Q: The target is the polymer-forming cytoskeletal protein from Clostridia: MFSVKESKNMTRIDSLIGEQCKVVGDLSGKGLLKIDGSIEGNITWDDDVILGVLSTINGNLTCKNAIVAGKIHGNVVCNGSLSVEGSGKIVGDITIETLSVKEGGIINGNCSVVKKENHYETLED

The starting antibody Fv, numbered sequentially along its heavy (HC) and light (LC) chains, is: VH: QVQLVQSGAEVKKPGASVKVSCKASGYTFTDHDIHWVRQAPGQGLEWMGYINPYSGRTKYNEKFRGKATMTSDTSASTAYMELSSLRSDDTAVYYCARLEGYSQALDYWGQGTTVTVSS VL: DIVMTQSPSTLSASVGDRVTITCKASQDLFGLLAWYQQKPGKAPKLLISDGDSLQSGVPSRFSGSGSGTEFTLTISSLQPDDFATYFCQQYVLDDGTFGQGTKLEIK

Co-folded model of the target and the binder:
Amino acid sequence: MFSVKESKNMTRIDSLIGEQCKVVGDLSGKGLLKIDGSIEGNITWDDDVILGVLSTINGNLTCKNAIVAGKIHGNVVCNGSLSVEGSGKIVGDITIETLSVKEGGIINGNCSVVKKENHYETLED
Amino acid sequence: QVQLVQSGAEVKKPGASVKVSCKASGYTFTDHDIHWVRQAPGQGLEWMGYINPYSGRTKYNEKFRGKATMTSDTSASTAYMELSSLRSDDTAVYYCARLEGYSQALDYWGQGTTVTVSS
Amino acid sequence: DIVMTQSPSTLSASVGDRVTITCKASQDLFGLLAWYQQKPGKAPKLLISDGDSLQSGVPSRFSGSGSGTEFTLTISSLQPDDFATYFCQQYVLDDGTFGQGTKLEIK
């Protein structure tokens, strides 16, 4: 039988924290993560992270690319791009390769830009 | 078998309101958001918003804020959308659709409800 | 807000042709894009979710591909049943913006 999770990996969202969920503790993993609920702890993610409008993160976020529509109280390190939506708010320092902030989005903290190198071929820089 | 059955066509005068129903069967109603999509004659699909039947939480496309009100009745497994202060450009087919939990795409659709607003 | 643009707006093709329809987004969709088929007088039908995941019961001649801001729907060998209007939709955040549609007509 070939009805395994690998064929379902084509669904794109590999992990989902729903809006009714509160996690107290650290998260780590890989694949596309979407968070609509609350996290009190650090997130160390190997791939991309989407923070929904209602999401709240109290802790640090490390990931590849991120879109932030919710609120983060902590530092953000993206080994790629960070997109802050108009509803998004980050209170803390960010370290990123590229940054996009839509009208209304807030970053209150220092921004450090890492020089972009071979981002198509390199897993880390 | 998942099915969404909508209420019948409506003809209204400008200034009136209309309430469209969407009755779900074949699944646990509160496990899936219900989205509303409109299609004006000869036009494309336009997302209007959704309701989470479990929590009652709604989100509206800004274009329809104040125009549309989305509610649900969990005991009847039915979602509703009310359109207020109807105008001739509200003439359209209105669809309800179910949000698929894993993919977040709209996997099952109602047959559509035609609302005609004429003076 | 994410803007979705489909091309072409209208496509004429013959049975047996291979056709592609393109959907471009104003920002990265992270693969969170669906394709729908709509025939006149009928509700839309989900064909493909998350860029490339074929829905149960959809013929294998339909396929999706793409990443980032550009996605394609391909029909490898057009059948009479495939003449319809096709829409893409993004769902990156909990809103659901559609492309304007591509009408596929018989040549």
């Amino acid at each position: 039988m070939f009805s395994v999770k690998e064929s379902k990996n084509m669904t794109r969202i590999d992990s989902l924290i729903g809006e009714q969920c509160k996690v107290v503790g650290d998260l780590s993993g890989k694949g596309l993560l979407k968070i609509d609920g609350s996290i009190e702890g650090n997130i160390t993610w190997d791939d991309d992270v989407i923070l929904g409008v209602l999401s709240t993160i109290n802790g640090n976020l490390t990931c590849k690319n991120a879109i932030v529509a919710g609120k983060i109280h902590g530092n953000v390190v993206c080994n790629g791009s960070l997109s802050v939506e108009g509803s998004g708010k980050i209170v803390g320092d960010i370290t990123i390769e590229t940054l996009s902030v839509k009208e209304g989005g807030i970053i209150n903290g220092n921004c450090s830009v890492v020089k972009k190198e071979n981002h198509y071929e390199t897993l880390e820089d | 078998q998942v099915q969404l059955v909508q209420s019948g066509a409506e003809v209204k005068k400008p200034g009136a309101s209309v309430k469209v129903s969407c009755k779900a069967s074949g699944y646990t109603f509160t496990d899936h958001d219900i989205h509303w999509v409109r299609q004006a004659p000869g036009q494309g699909l336009e997302w209007m918003g959704y309701i989470n039947p479990y929590s009652g939480r709604t989100k509206y496309n800004e274009k329809f804020r104040g125009k549309a009100t989305m509610t649900s009745d969990t005991s009847a497994s039915t979602a509703y959308m009310e359109l207020s202060s109807l105008r001739s450009d509200d003439t359209a087919v209105y669809y309800c659709a179910r949000l698929e939990g894993y993919s977040q795409a709209l996997d099952y659709w109602g047959q559509g409800t035609t609302v005609t607003v004429s003076s | 807000d994410i803007v979705m643009t489909q091309s072409p707006s209208t496509l004429s093709a013959s049975v047996g042709d291979r056709v592609t329809i393109t959907c471009k987004a104003s920002q990265d969709l992270f693969g969170l894009l669906a394709w729908y088929q709509q025939k006149p007088g009928k509700a839309p039908k989900l064909l493909i979710s998350d860029g490339d995941s074929l829905q149960s019961g959809v013929p294998s001649r339909f396929s999706g591909s793409g990443s980032g801001t550009e996605f394609t729907l391909t029909i490898s060998s057009l059948q009479p049943d495939d003449f319809a209007t096709y829409f893409c939709q993004q769902y990156v955040l909990d809103d659901g913006t559609f492309g304007q549609g591509t009408k596929l007509e018989i040549k």

A: All structures and shifts in binding here are computed predictions, not measurements.

Q: HC Asn52 hydrogen-bonds to target Glu19, HC Gly101 grazes target Leu16, and LC Phe30 rests against target Leu32, Asp48, Ile50 and Ile67. Is HC N52R/G101R with LC F30Y expected to increase affinity?

A: No; a large decrease is expected, so the start remains the template, the best design so far. No reliable pose emerges. The arginines may crowd the interface, or the new hydroxyl may suit a greasy patch poorly.

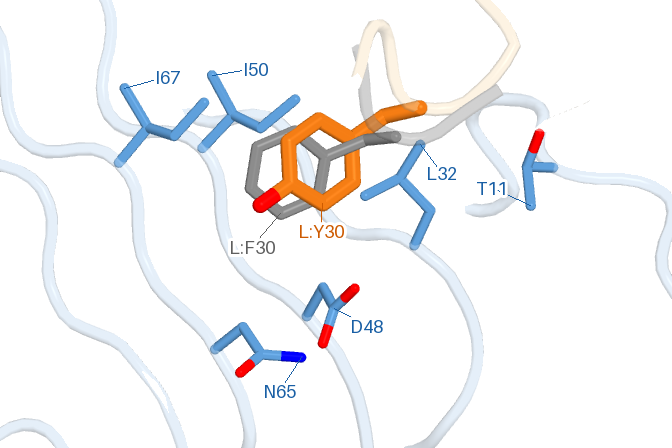
LC F30Y is shown with the old side chain gray, the new one orange, and target residues including Leu32, Ile50 and Ile67 blue. In every panel, a dashed line is a polar contact in that particular model; the discussion ignores those that don't recur across predictions.

Q: HC Tyr102 in CDR-H3 brushes target Ile13, and LC Asp94 in CDR-L3 brushes target Lys34 and Val53. HC Y102W with LC D94E: gain, loss, or wash?

A: A predicted loss. The tryptophan lies against target Lys5 and Thr11, its backbone hydrogen-bonding to the latter, while the glutamate only skims target Val53. These contacts don't explain the decline.

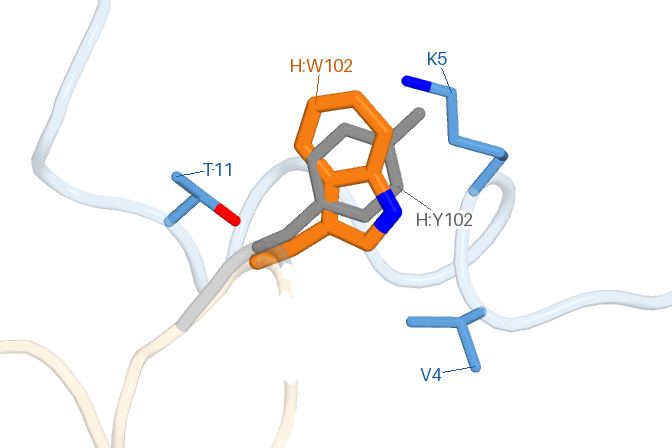
HC Y102W is shown with target Val4, Lys5 and Thr11.

Q: LC Phe30 covers the target's hydrophobic patch around Ile50, and LC Ser53 in CDR-L2 touches target Met10 and hydrogen-bonds to its backbone. Is LC F30W/S53R a weaker or stronger partner?

A: Much weaker, the prediction suggests, with no dependable pose. Both side chains grow, so crowding is plausible at either site.

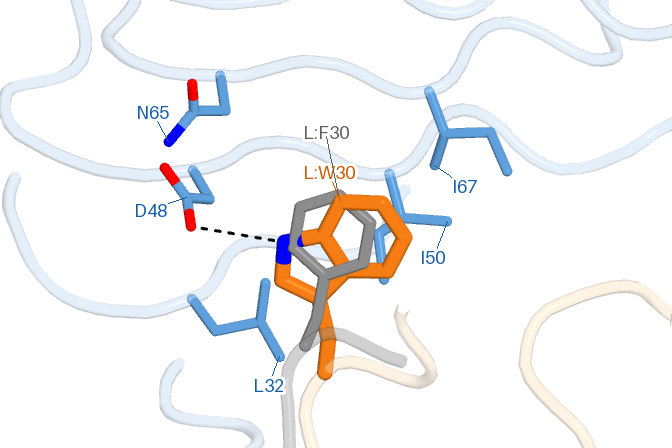
LC F30W appears with target Leu32, Asp48, Ile50 and Ile67.

Q: LC Gln27 hydrogen-bonds to target Glu85 and Lys102, LC Leu32 sits against target Arg12, Ile13 and Leu32, and LC Asp50 meets target Thr11 and Arg12. What happens with LC Q27D/L32S/D50T?

A: Predicted binding gets far weaker, and the binder's placement becomes uncertain. Aspartate may repel target Glu85, and serine gives up hydrophobic bulk, but neither effect is isolated.

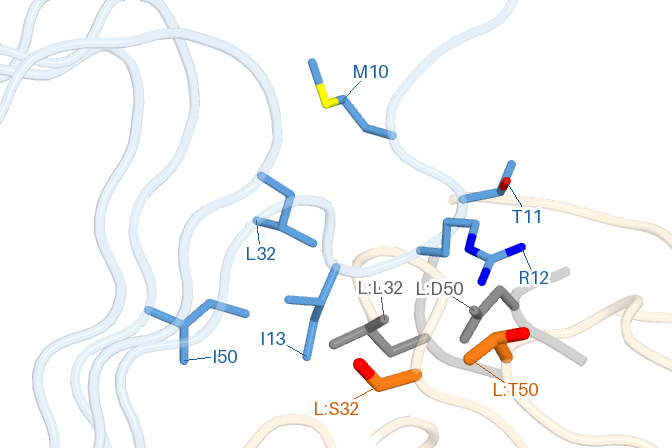
LC L32S/D50T is drawn with target Thr11, Arg12, Ile13 and Leu32.

Q: HC Tyr54 leans on target Gln20. LC Val92 grazes target Lys34, Ile50 and Ile67, and LC Leu93 contacts target Ile67, Ala69 and Glu85. If HC Y54F and LC V92I/L93I were the only differences from the template, would binding stay the same?

A: No, it is predicted to fall sharply, leaving no trustworthy pose. These changes are conservative, so exact shape in CDR-L3, or the tyrosine hydroxyl, may matter.

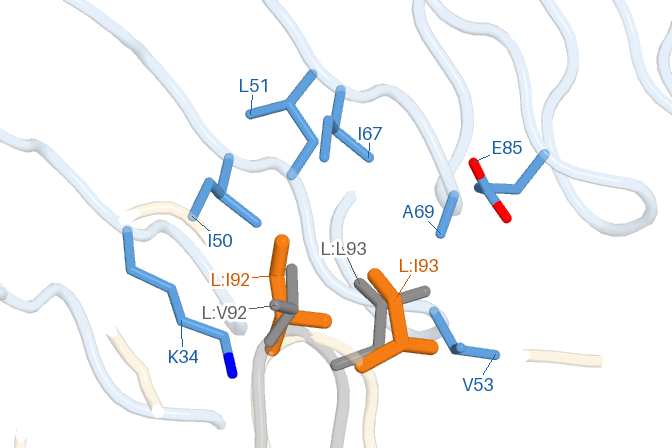
LC V92I/L93I is shown with target Ile50, Ile67, Ala69 and Glu85.

Q: HC Gly101 in CDR-H3 just reaches target Leu16, and LC Phe30 in CDR-L1 sits on the hydrophobic patch. Is HC G101E with LC F30M an improvement over the template?

A: Yes, a predicted improvement, and it becomes the template. The methionine keeps the ring's partners, adds target Asn65 and Ala66, and hydrogen-bonds through its backbone to target Arg12. The glutamate still only grazes target Leu16. A flexible hydrophobic chain may fit the patch well, though either change could carry the gain.

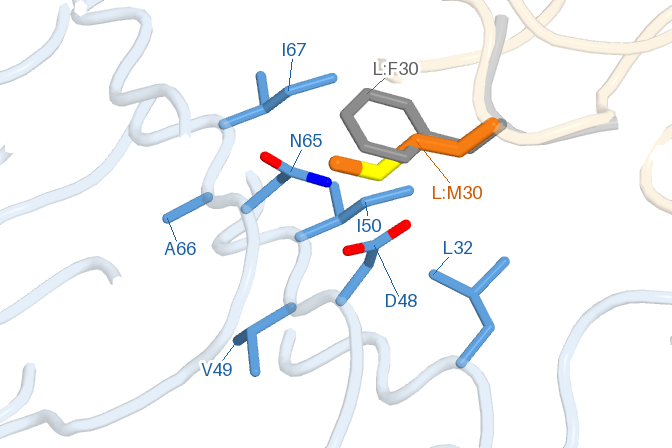
LC F30M appears with target Leu32, Ile50, Asn65, Ala66 and Ile67.

Q: HC Ser103 skims target Thr11. LC Asp50 contacts target Thr11 and Arg12, hydrogen-bonding to the latter's backbone. Is HC S103L with LC D50Y expected to increase affinity?

A: No; essentially no change is expected, and the template stays. The leucine finds no lasting partner, while the tyrosine adds target Ile13 and bonds to that backbone instead. Elsewhere some packing is gained, but LC Met30 and LC Ser53 lose their hydrogen bonds, so the effects may cancel.

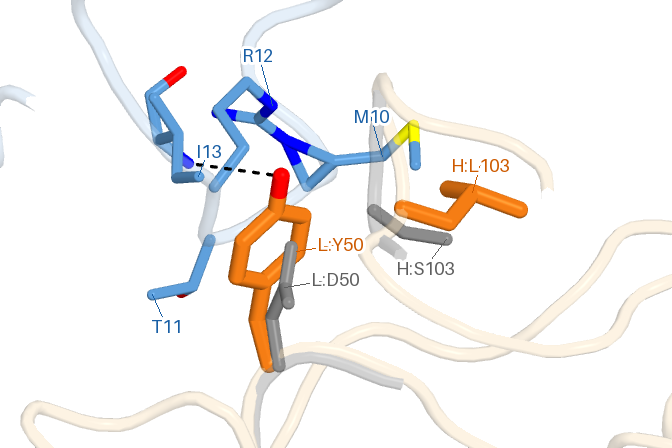
LC D50Y and HC S103L are drawn with target Thr11, Arg12 and Ile13.

Q: LC Met30 spans the hydrophobic patch, and LC Leu32 touches target Arg12, Ile13 and Leu32. Quick check on LC M30K/L32I: gain, loss, or wash?

A: A predicted wash, so neither is kept. The pose shifts: the lysine forms a salt bridge with target Asp48 and retains target Ile67, while the isoleucine loses target Leu32. Charge pairing at the patch's edge may offset the lost packing.

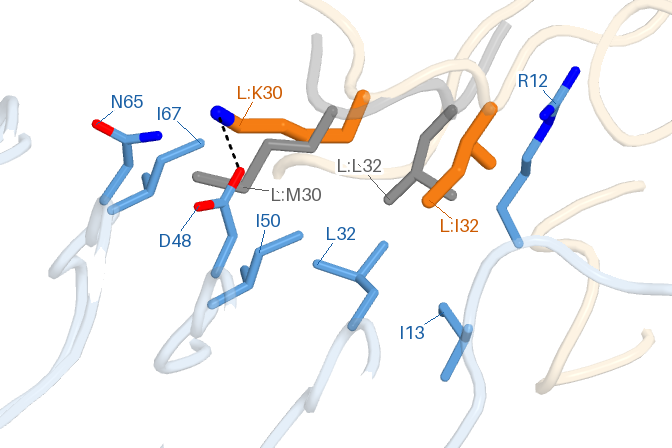
LC M30K/L32I is shown with target Arg12, Ile13, Asp48 and Ile67.

Q: LC Leu32 has those same partners, and LC Leu93 lies against target Ala69 and Glu85. Is LC L32M/L93F a weaker or stronger partner?

A: Far weaker, by prediction, with no convincing pose. The ring may be too bulky for its site, or methionine may fill leucine's space poorly.

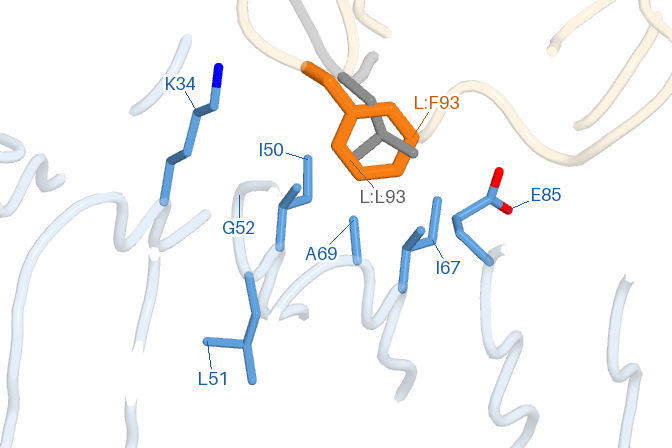
LC L93F appears with target Ile67, Ala69 and Glu85.

Q: LC Met30 covers the patch and bonds to target Arg12, while LC Asp95 has no stable target contact. What happens if we go with LC M30F/D95P?

A: Modelled binding gets much weaker. The phenylalanine loses that bond and target Asn65 and Ala66, although HC Tyr50 gains a hydrogen bond to target Glu19 and LC Asp52 a salt bridge to target Arg12. Since the start accommodates this phenylalanine, proline distorting CDR-L3 is a reasonable suspicion.

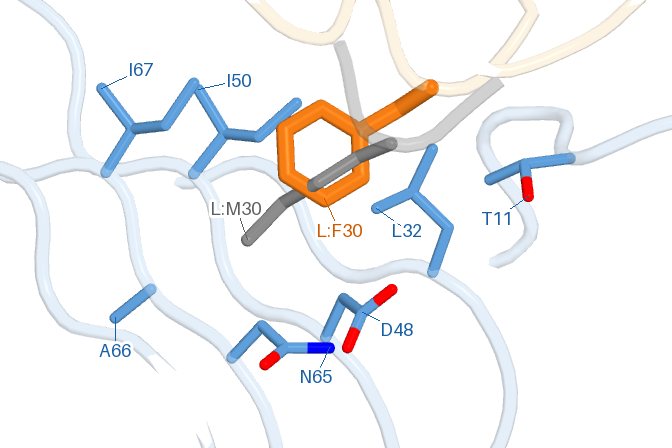
LC M30F is drawn with target Leu32, Ile50, Asn65 and Ile67.

Q: HC Asp33 in CDR-H1 has no lasting target contact, HC Tyr102 brushes target Thr11 and Ile13, and LC Ser53 bonds to the backbone of target Met10. With only HC D33H/Y102R and LC S53K, would binding remain the same?

A: No, it is predicted to increase, making this the template. The new contacts are light: histidine with target Glu19, arginine with target Lys8, Asn9, Thr11 and Ile13, and lysine with target Met10 and Thr11. HC Tyr54 also regains target Gln20. Removing a negative charge near target Glu19 may help, but the credit can't be divided.

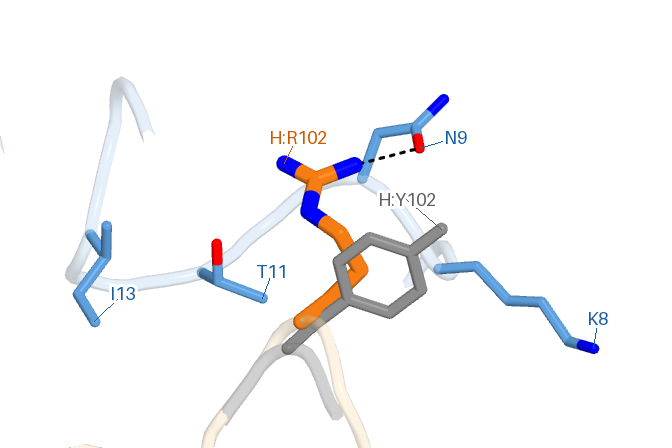
HC Y102R is shown with target Lys8, Asn9, Thr11 and Ile13.

Q: HC Asn52 bonds to target Glu19, LC Leu32 contacts target Arg12, Ile13 and Leu32, and LC Val92 skims target Lys34, Ile50 and Ile67. Does HC N52H with LC L32D/V92Q improve on the template?

A: No, it's a large predicted step backward, without a reliable pose. Placing charged or polar groups against hydrophobic surface is probably costly, and the asparagine's bond may be lost too.

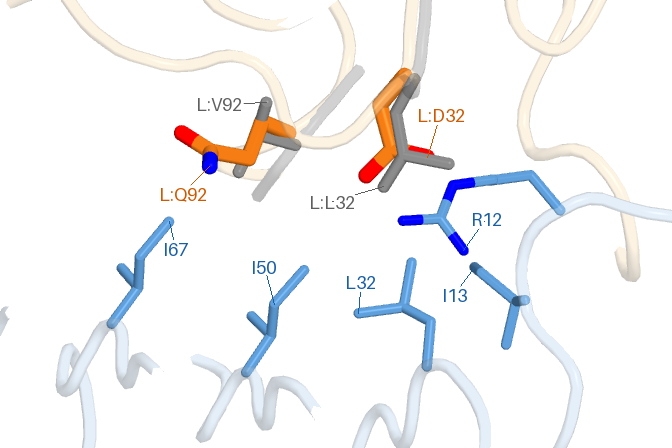
LC L32D/V92Q is laid onto the template's pose, with target Arg12, Ile13, Leu32 and Ile50.

Q: HC Arg102 and LC Lys53 lightly touch the target's stretch from Lys8 to Ile13, and HC Ser103 grazes target Thr11. Is HC R102W/S103T with LC K53D expected to increase affinity?

A: No; a decrease is expected. The tryptophan settles against target Thr11 and Leu16, the threonine holds no steady contact, and the aspartate brushes target Lys8 and Met10. Again tryptophan here adds packing in a losing variant, and the contacts offer no clear reason.

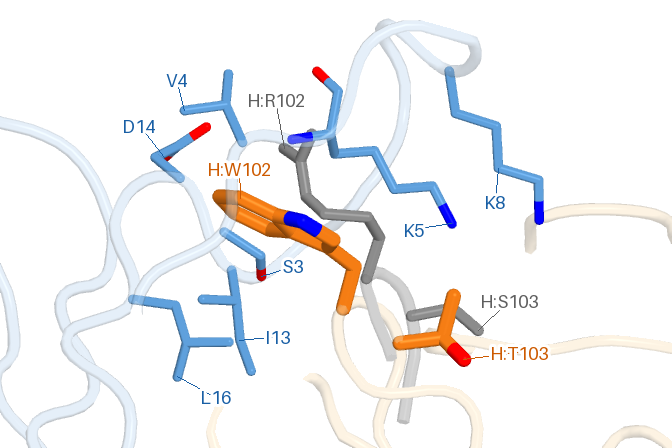
HC R102W/S103T appears with target Lys8, Ile13 and Leu16.

Q: LC Met30 still covers the patch and bonds to target Arg12, and LC Tyr91 in CDR-L3 just reaches target Lys34. LC M30F/Y91T: gain, loss, or wash?

A: A predicted gain, and the new template. Phenylalanine keeps the packing without the bond, and threonine makes no stable contact. Elsewhere, HC Glu101 settles on target Leu16, HC Gln104 meets target Lys34, and the backbone of LC Asp50 bonds to target Arg12, though LC Leu93 loses target Ala69. The smaller threonine may let neighboring loops seat better. This round also adds to the suspicion of the earlier proline.

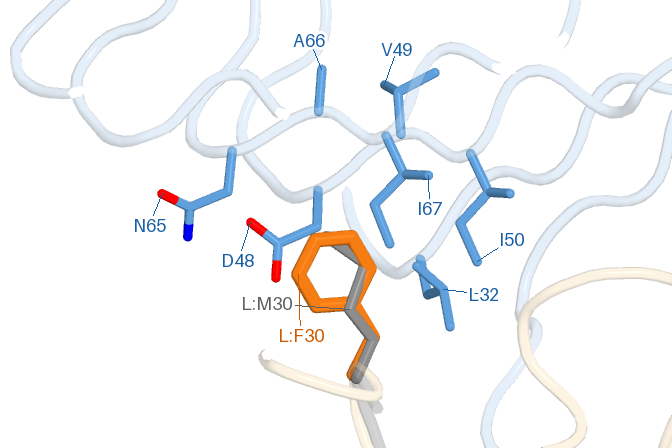
LC M30F is shown with target Leu32, Asp48, Ile50 and Ile67.

Q: In CDR-L2, LC Asp52 now touches target Lys8 and forms a salt bridge with target Arg12, while LC Lys53 rests on target Asn9 and Thr11. Is LC D52G/K53E a weaker or stronger partner?

A: Much weaker, the prediction indicates. Both new residues merely graze target Met10. The backbone bond from LC Asp50 disappears, as does packing by HC Gln104 and LC Val92. The salt bridge may anchor the wider interface, though its removal isn't tested alone.

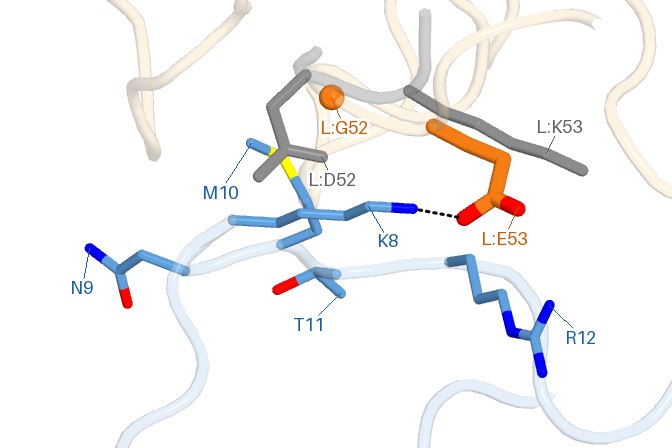
LC D52G/K53E is drawn with target Lys8, Met10 and Arg12.

Q: Which design ranks best overall?

A: The one carrying HC D33H/G101E/Y102R and LC S53K/Y91T, with LC Phe30 restored, which is predicted to bind far better than the start. Its sequence is: VH: QVQLVQSGAEVKKPGASVKVSCKASGYTFTDHHIHWVRQAPGQGLEWMGYINPYSGRTKYNEKFRGKATMTSDTSASTAYMELSSLRSDDTAVYYCARLEERSQALDYWGQGTTVTVSS VL: DIVMTQSPSTLSASVGDRVTITCKASQDLFGLLAWYQQKPGKAPKLLISDGDKLQSGVPSRFSGSGSGTEFTLTISSLQPDDFATYFCQQTVLDDGTFGQGTKLEIK

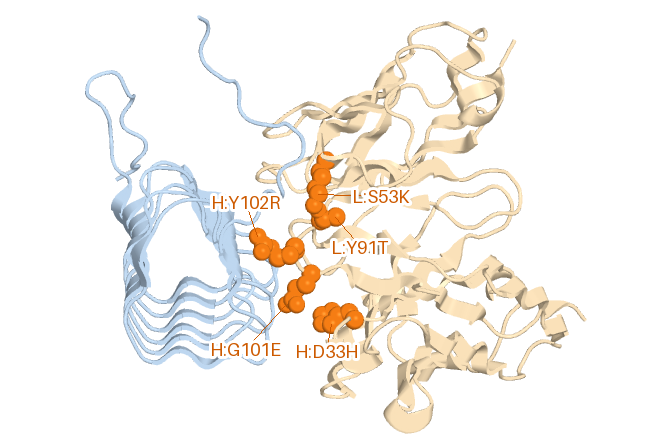
The whole final complex is shown with the target pale blue, the binder pale orange, and side chains differing from the start as orange spheres.

Q: What does this target want from a binder?

A: The predictions favor a hydrophobic center: phenylalanine or methionine at LC position 30 over target Leu32, Ile50 and Ile67, supported by LC Leu32, LC Val92 and LC Leu93.

Around it they favor polar partners: LC Asp50 and LC Asp52 for target Arg12, LC Gln27 for target Glu85 and Lys102, HC His33 and HC Asn52 for target Glu19, and HC Gln104 for target Lys34. HC Glu101, HC Arg102, LC Lys53 and the small LC Thr91 all accompany gains.

They disfavor variants with larger rings at LC position 30, polar residues at LC 32, reshaped side chains at LC 92 and 93, proline at LC 95, tryptophan at HC 102, or loss of the salt bridge to target Arg12. Every round combines changes, so each single-position preference remains an inference.